The starting design is a nanobody of 125 residues, modelled against a putative membrane protein from Actinomadura, or possibly one domain of it.

Starting nanobody: QVQLVESGGGSVQAGGSLRLSCAASGSTSDISIMGWFRQAPGKEREGVAALLIKIGLPYYANSVKGRFTVSLDNAKNTVYLQMNSLKPEDTALYYCAALTVRVYEDGSFRITVYWGQGTQVTVSA

Target: MPLLRTGGLLLAATGAAHFVAPKMFESISKAGFPNDTETWIRRNGATELALGLGMTFARTRKAALVGTGVYTAWLGARVAYHRQNAA

Computed backbone of the complex, before any changes:
């Protein structure tokens, strides 16, 4: 599917960008990862790279889509938690 | 396989504006992200702005949010950086970069970042 391949490439590129320009991800990452933000930029970059690449291949696409859904839900939960607990 | 040519640099006074251009040629269909970096003398190169080409989603460094705007002209494969409310701290050599992702049938992949030669921006007090 061209849309899933294109979306996968974009997600992989976004993941790689965490390592090329980590400071650009600092503000958005603090929303869900206020402690040890720099480490989480690297972890999340690697996760997005792997998920994005997985979506570009037919044999891994289904697993990568499920993983992306889980990752996105986890990010949302972390952001919601830290918003609720902000003083 | 991607060539990037920056233009539009120059000298302005603080509060002024400049518009940088980065024209991409070659294998441009593989480009996923185009962005701008800058390097001032004695400092490390830092990311300034980036654009996810296929969906038009921009990212900005905190130091330039609200002042700089990145945009794309798809017809010309050209990314622009509109720099407003310039400060002396913005003085730097500005580089265009393109991040490419290519995936091959055998399961391998290649991620490459291409760089332009840079264009000087000087902001005087």
């Amino acid at each position: 599917m061209p849309l899933l391949r294109t979306g996968g490439l974009l997600l992989a590129a976004t993941g790689a960008a965490h390592f090329v320009a980590p400071k650009m991800f600092e503000s958005i990452s603090k929303a869900g990862f206020p402690n040890d933000t720099e480490t989480w930029i690297r972890r999340n970059g690697a996760t997005e790279l792997a998920l994005g690449l997985g979506m570009t291949f037919a044999r891994t696409r289904k697993a990568a889509l499920v993983g992306t859904g889980v990752y996105t839900a986890w990010l949302g939960a972390r952001v919601a938690y830290h918003r609720q607990n902000a003083a | 396989q991607v060539q990037l040519v920056e233009s539009g640099g120059g000298s302005v006074q603080a509060g002024g504006s400049l518009r940088l251009s980065c024209a991409a040629s070659g294998s441009t269909s593989d480009i996923s992200i185009m962005g701008w970096f800058r390097q001032a003398p004695g400092k490390e190169r830092e990311g300034v702005a980036a654009l996810l080409i296929k969906i038009g989603l921009p990212y900005y460094a905190n130091s330039v949010k609200g002042r700089f705007t990145v945009s794309l002209d798809n017809a010309k494969n050209t990314v622009y950086l509109q720099m407003n409310s310039l400060k002396p701290e913005d003085t730097a050599l500005y580089y265009c970069a393109a991040l490419t992702v290519r995936v091959y049938e055998d399961g391998s992949f290649r991620i490459t970042v291409y760089w332009g030669q840079g264009t000087q921006v000087t902001v005087s007090a």

Numbering runs sequentially along each chain, without an antibody scheme. All structures and binding effects described here come from computation, and none has been measured.

The nanobody lies across a mostly nonpolar, helical surface. In its CDR3, L99 rests on the target's A13 and A16, V101 on L9 and A13, F109 on L53, and I111 on A16 and L49. The binder's V103 meets T56 and F57, and its backbone hydrogen-bonds to the target's R5.

CDR1 places I33 against the target's A13, while CDR2 sets L52 and I55 against L10 and K54 against T6. From the framework, F37 covers the target's V20 and A21, and N62 hydrogen-bonds to S27. Every change below is made to the binder, and each candidate is built from and compared with the best design so far.

What does L99->M in CDR3 do? Computed binding stays about the same, and L99 is retained. Methionine lies on the target's A13 and A16 just as leucine does, which suggests that a flexible nonpolar chain of similar size can do the same job.

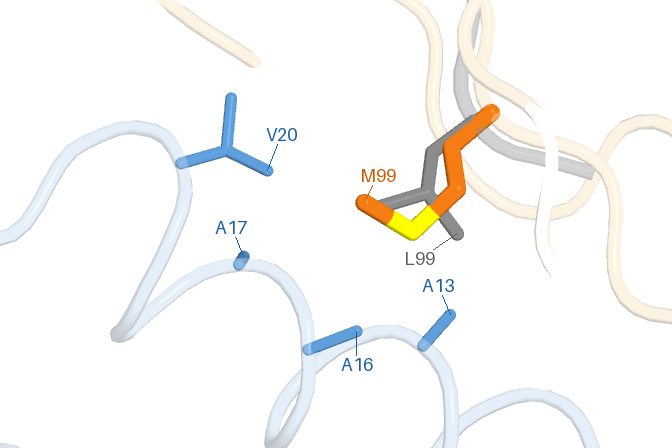
L99->M is shown beside the target's A13, A16, A17 and V20, with the old side chain gray, the new one orange and target residues blue. In every panel, a dashed line is a polar contact in that particular model; only those that persist from model to model count as bonds in the text.

How does a candidate with V101->I and V103->I in CDR3 fare? It is a poorer predicted binder and is set aside. The valines cover the target's L9, A13, T56 and F57, whereas the candidate has no reliable modelled position. An extra carbon at each site may crowd the interface, though neither change can be blamed individually.

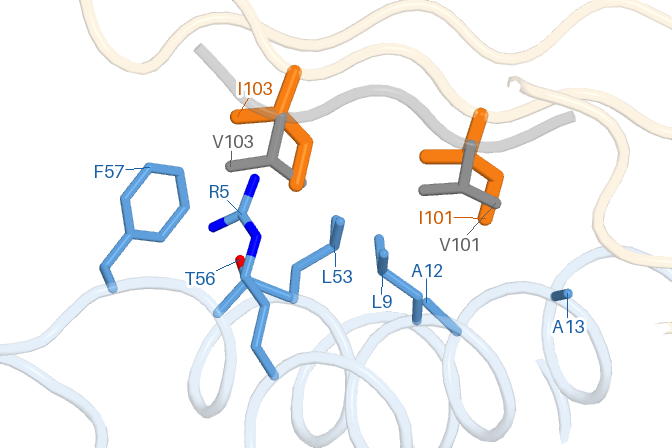
V101->I and V103->I appear with the target's R5, L9, A12, A13, L53, T56 and F57.

What happens with V101->D alone? Computed binding goes down sharply, so valine stays. V101 sits against the target's L9 and A13, and with aspartate the complex no longer settles into a dependable arrangement. Those nonpolar neighbours probably cannot repay the cost of stripping water from a charged group.

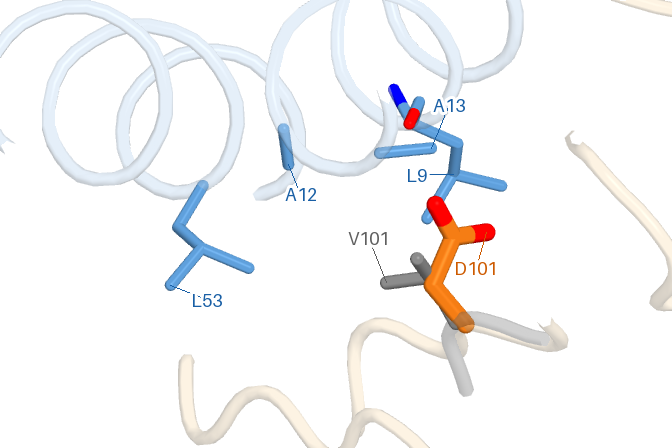
V101->D is laid onto the earlier design's pose near the target's L9, A12, A13 and L53.

What is the effect of L99->W? It is predicted to diminish binding greatly and is dropped. Leucine's contacts with the target's A13 and A16 give way to an uncertain placement. Since methionine is tolerated, the likely trouble is the size and rigidity of tryptophan's rings so close to the helix.

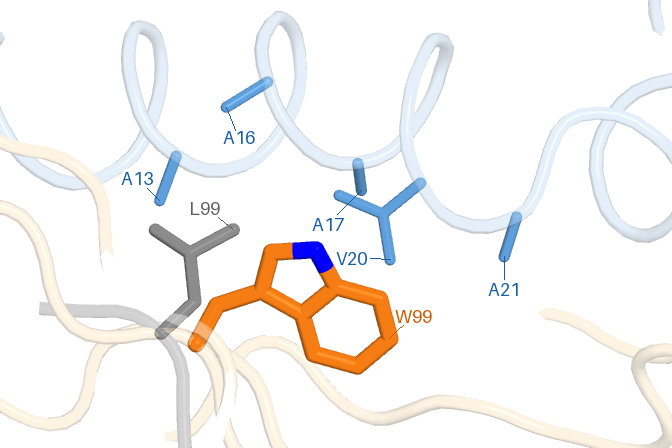
L99->W is drawn with the target's A13, A16, A17, V20 and A21.

Where do S108->A and V113->F, both in CDR3, leave the design? This candidate is a much poorer predicted binder, and neither change is kept. S108 has no lasting contact with the target, and V113 only grazes the target's V20, yet the candidate cannot be placed reliably. Those sparse contacts do not explain the loss or show which change causes it.

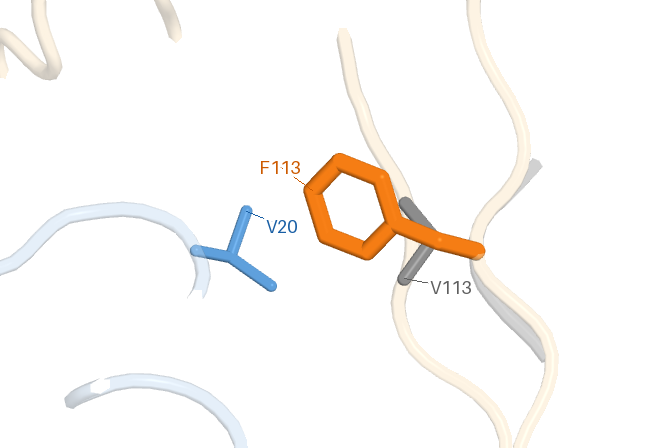
V113->F is shown next to the target's V20.

How does the design respond to V103->W? Computed binding goes down steeply, and V103 remains. Valine fits against the target's T56 and F57, with its backbone bonded to R5, but the tryptophan version finds no convincing position. The large ring system may simply need more room than this spot offers.

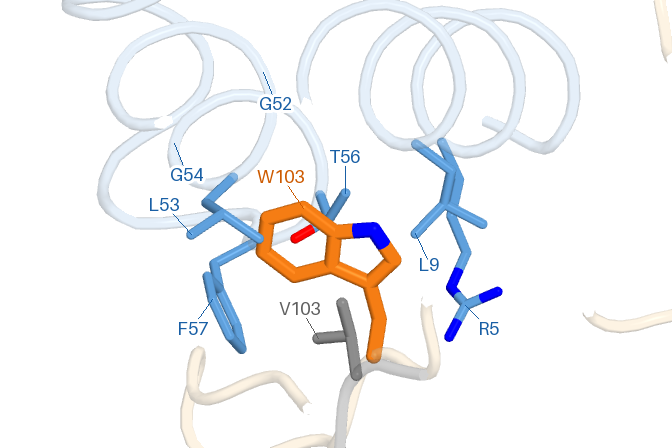
V103->W is overlaid on the earlier design's pose among the target's R5, L9, L53, T56 and F57.

What comes of pairing I33->K in CDR1 with V103->S in CDR3? The pair is predicted to diminish binding severely and is discarded. I33 normally touches the target's A13, and V103 its T56 and F57, while the candidate's placement is unresolved. Lysine brings charge to a nonpolar patch and serine offers less nonpolar surface, so either or both could be responsible.

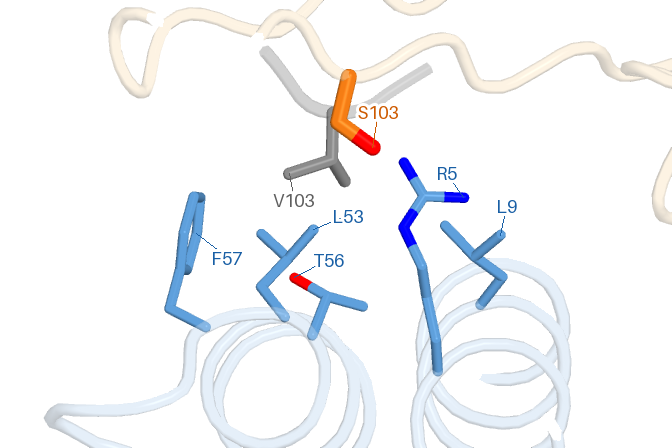
V103->S is superimposed on the earlier design's pose beside the target's R5, L9, L53, T56 and F57.

What does F109->W in CDR3 bring? Computed binding goes up substantially, and this candidate becomes the best design so far. Tryptophan lies against the target's L53, the same partner that phenylalanine has. Its broader face plausibly covers that leucine more fully, a reminder that a contact can improve without any new partner.

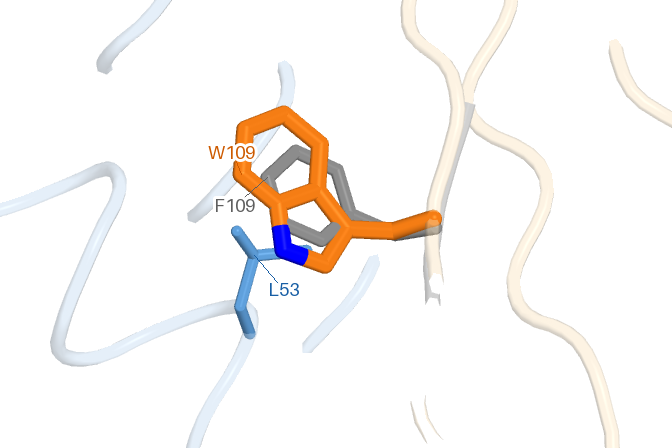
F109->W appears against the target's L53.

With W109 in place, what follows from I55->W in CDR2 and I111->V in CDR3? The result is a far poorer predicted binder, so both isoleucines stay. I55 rests on the target's L10, and I111 on A16 and L49, but the candidate has no trustworthy fit. Added bulk at one site or a gap at the other could account for this, and the two effects cannot be separated.

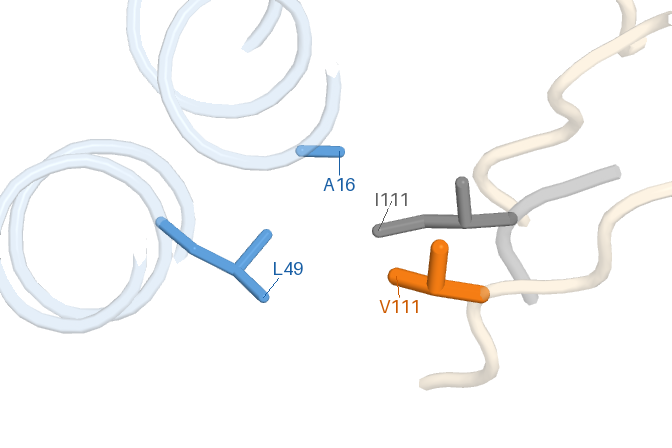
I111->V is drawn with the target's A16 and L49.

What about I111->L on its own? It is predicted to diminish binding greatly and is not kept. Isoleucine spans the target's A16 and L49, whereas leucine leaves the nanobody's position in doubt. The two side chains have the same atoms and branch at different points, so this site seems to depend on shape as well as nonpolar character.

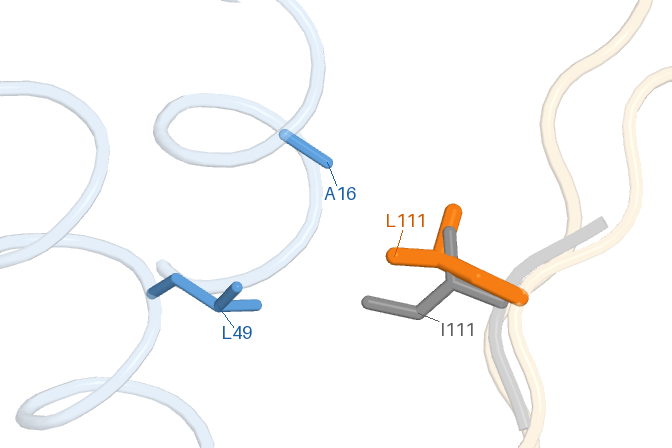
I111->L is shown near the target's A16 and L49.

How does L99->R turn out? Computed binding goes down a long way, and leucine again stays. In the best design so far it lies over the target's A13, A16 and A17, while arginine yields no dependable arrangement. These alanines offer nothing to balance a charge, and arginine's length may also be hard to accommodate.

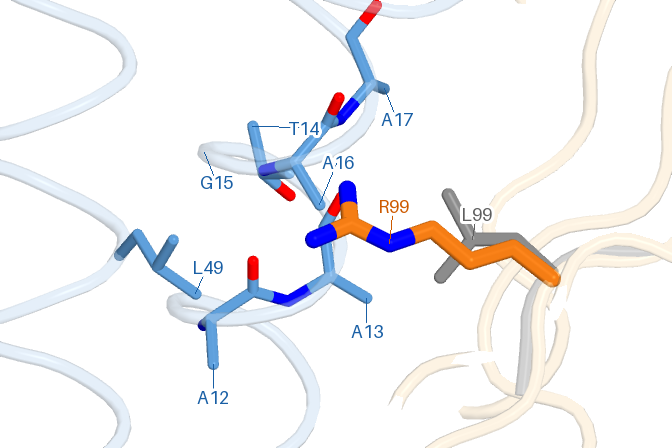
L99->R is laid onto the earlier design's pose along the target's A12 to A17 and L49.

What does G107->E in CDR3 do? It gives a better predicted binder and is carried forward with W109. Glycine only brushes the target's F57, whereas glutamate rests against that ring and forms a salt bridge with the target's R59. The gain probably comes from giving both the carbon stem and the charged tip a suitable partner. Elsewhere, the binder's K54 loses a contact it had by now made with the target's L10.

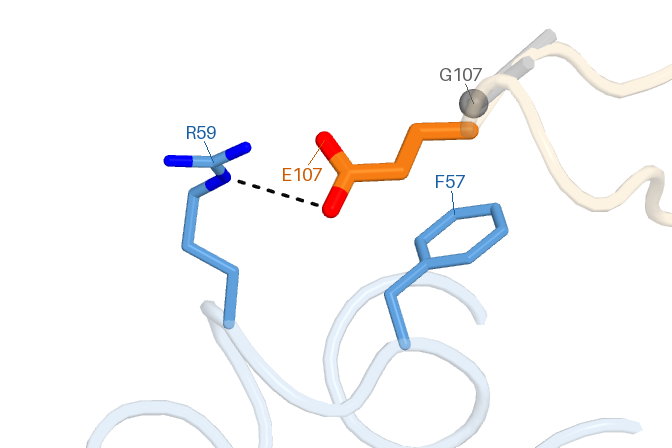
G107->E appears with the target's F57 and R59.

What is the result of K54->T in CDR2? Computed binding is essentially unchanged, so K54 is retained. The lysine has no consistent partner at this stage, while threonine touches the target's L10. That added contact apparently contributes too little to matter.

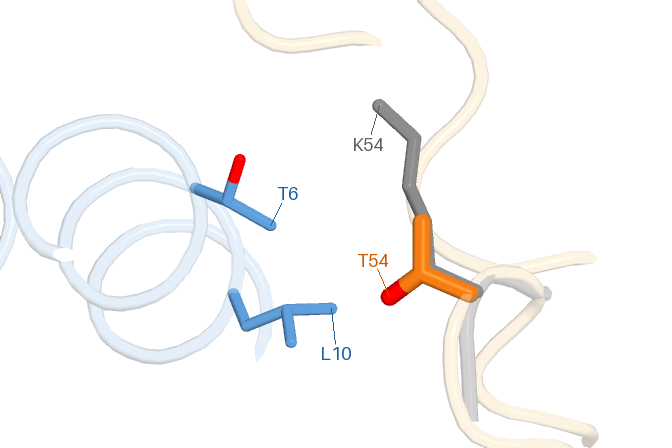
K54->T is shown beside the target's T6 and L10.

How does V103->E fare? It is predicted to diminish binding sharply and is set aside. Valine now nestles among the target's L9, T56 and F57, and with glutamate no reliable placement emerges. A charge likely suits this largely nonpolar spot poorly, even with the target's R5 nearby.

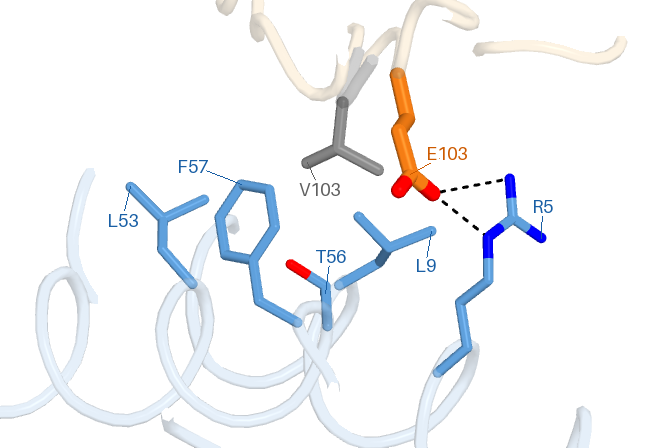
V103->E is drawn among the target's R5, L9, L53, T56 and F57.

What happens with I55->P in CDR2? Computed binding holds roughly level, and I55 stays. Isoleucine sits against the target's L10, which proline only skims. Weakening this contact costs little, suggesting that it is a minor part of the interface.

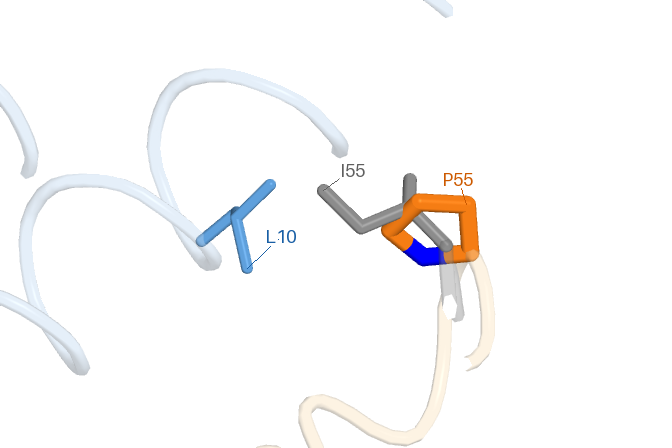
I55->P appears next to the target's L10.

What do S32->N and I33->M in CDR1 do together? Computed binding goes up, and both changes enter the best design so far. Serine only grazes the target's L9 and A13, whereas asparagine rests on A13. At position 33, isoleucine's contact with A13 is replaced by methionine's with A17, a turn further along the helix.

Elsewhere, the binder's E46 gains a salt bridge with the target's K23, its A50 meets M24, and its K54 returns to L10. The nanobody may be seating slightly differently, though this candidate alone cannot show which change matters.

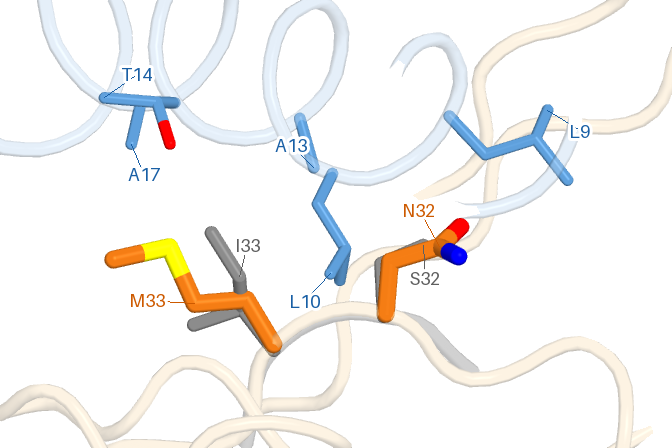
S32->N and I33->M are shown with the target's L9, L10, A13, T14 and A17.

What is the effect of N32->S, with M33 left in place? Computed binding stays about the same, so N32 is kept. Asparagine's contact with the target's A13 gives way to light touches on L9, L10 and A13, and the binder's V101 loses contact with the target's A12. Because restoring serine costs so little, the previous gain most likely comes from M33, whose long, flexible side chain reaches A17.

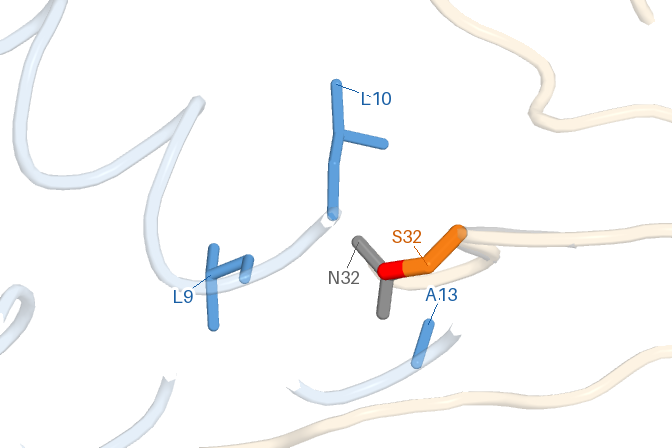
N32->S is drawn near the target's L9, L10 and A13.

The best design overall carries S32->N, I33->M, G107->E and F109->W. It is a far better predicted binder than the starting design, and its interface is modelled with confidence.

Final nanobody: QVQLVESGGGSVQAGGSLRLSCAASGSTSDINMMGWFRQAPGKEREGVAALLIKIGLPYYANSVKGRFTVSLDNAKNTVYLQMNSLKPEDTALYYCAALTVRVYEDESWRITVYWGQGTQVTVSA

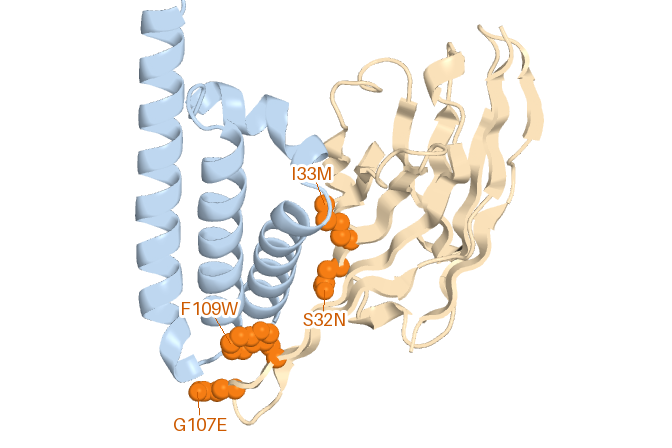
The whole final complex is shown with the target pale blue, the binder pale orange and the side chains that differ from the start as orange spheres.

For this target, the predictions favor closely fitted nonpolar side chains, chiefly from CDR3. They favor leucine or methionine at binder position 99 over the target's A13, A16 and A17, valines at 101 and 103 along L9, A12, A13, T56 and F57, and isoleucine at 111 between A16 and L49. Tryptophan suits position 109 against the target's L53, and methionine suits position 33 against A17.

Charge is favored where it has a partner, as with the binder's E107 and the target's R59. The final model also pairs the binder's E46 with K23 and K65 with S27, and sets F37 on V20 and A21, L52 on L10, and Y59 on M24, F25 and I28, although none of those binder positions is varied here. Positions 32, 54 and 55 tolerate the single changes tried.

The predictions argue against charged residues at binder positions 99, 101 and 103, against tryptophan at 99 or 103, and against assuming that a similar side chain will fit, since even leucine at 111 sharply lowers computed binding.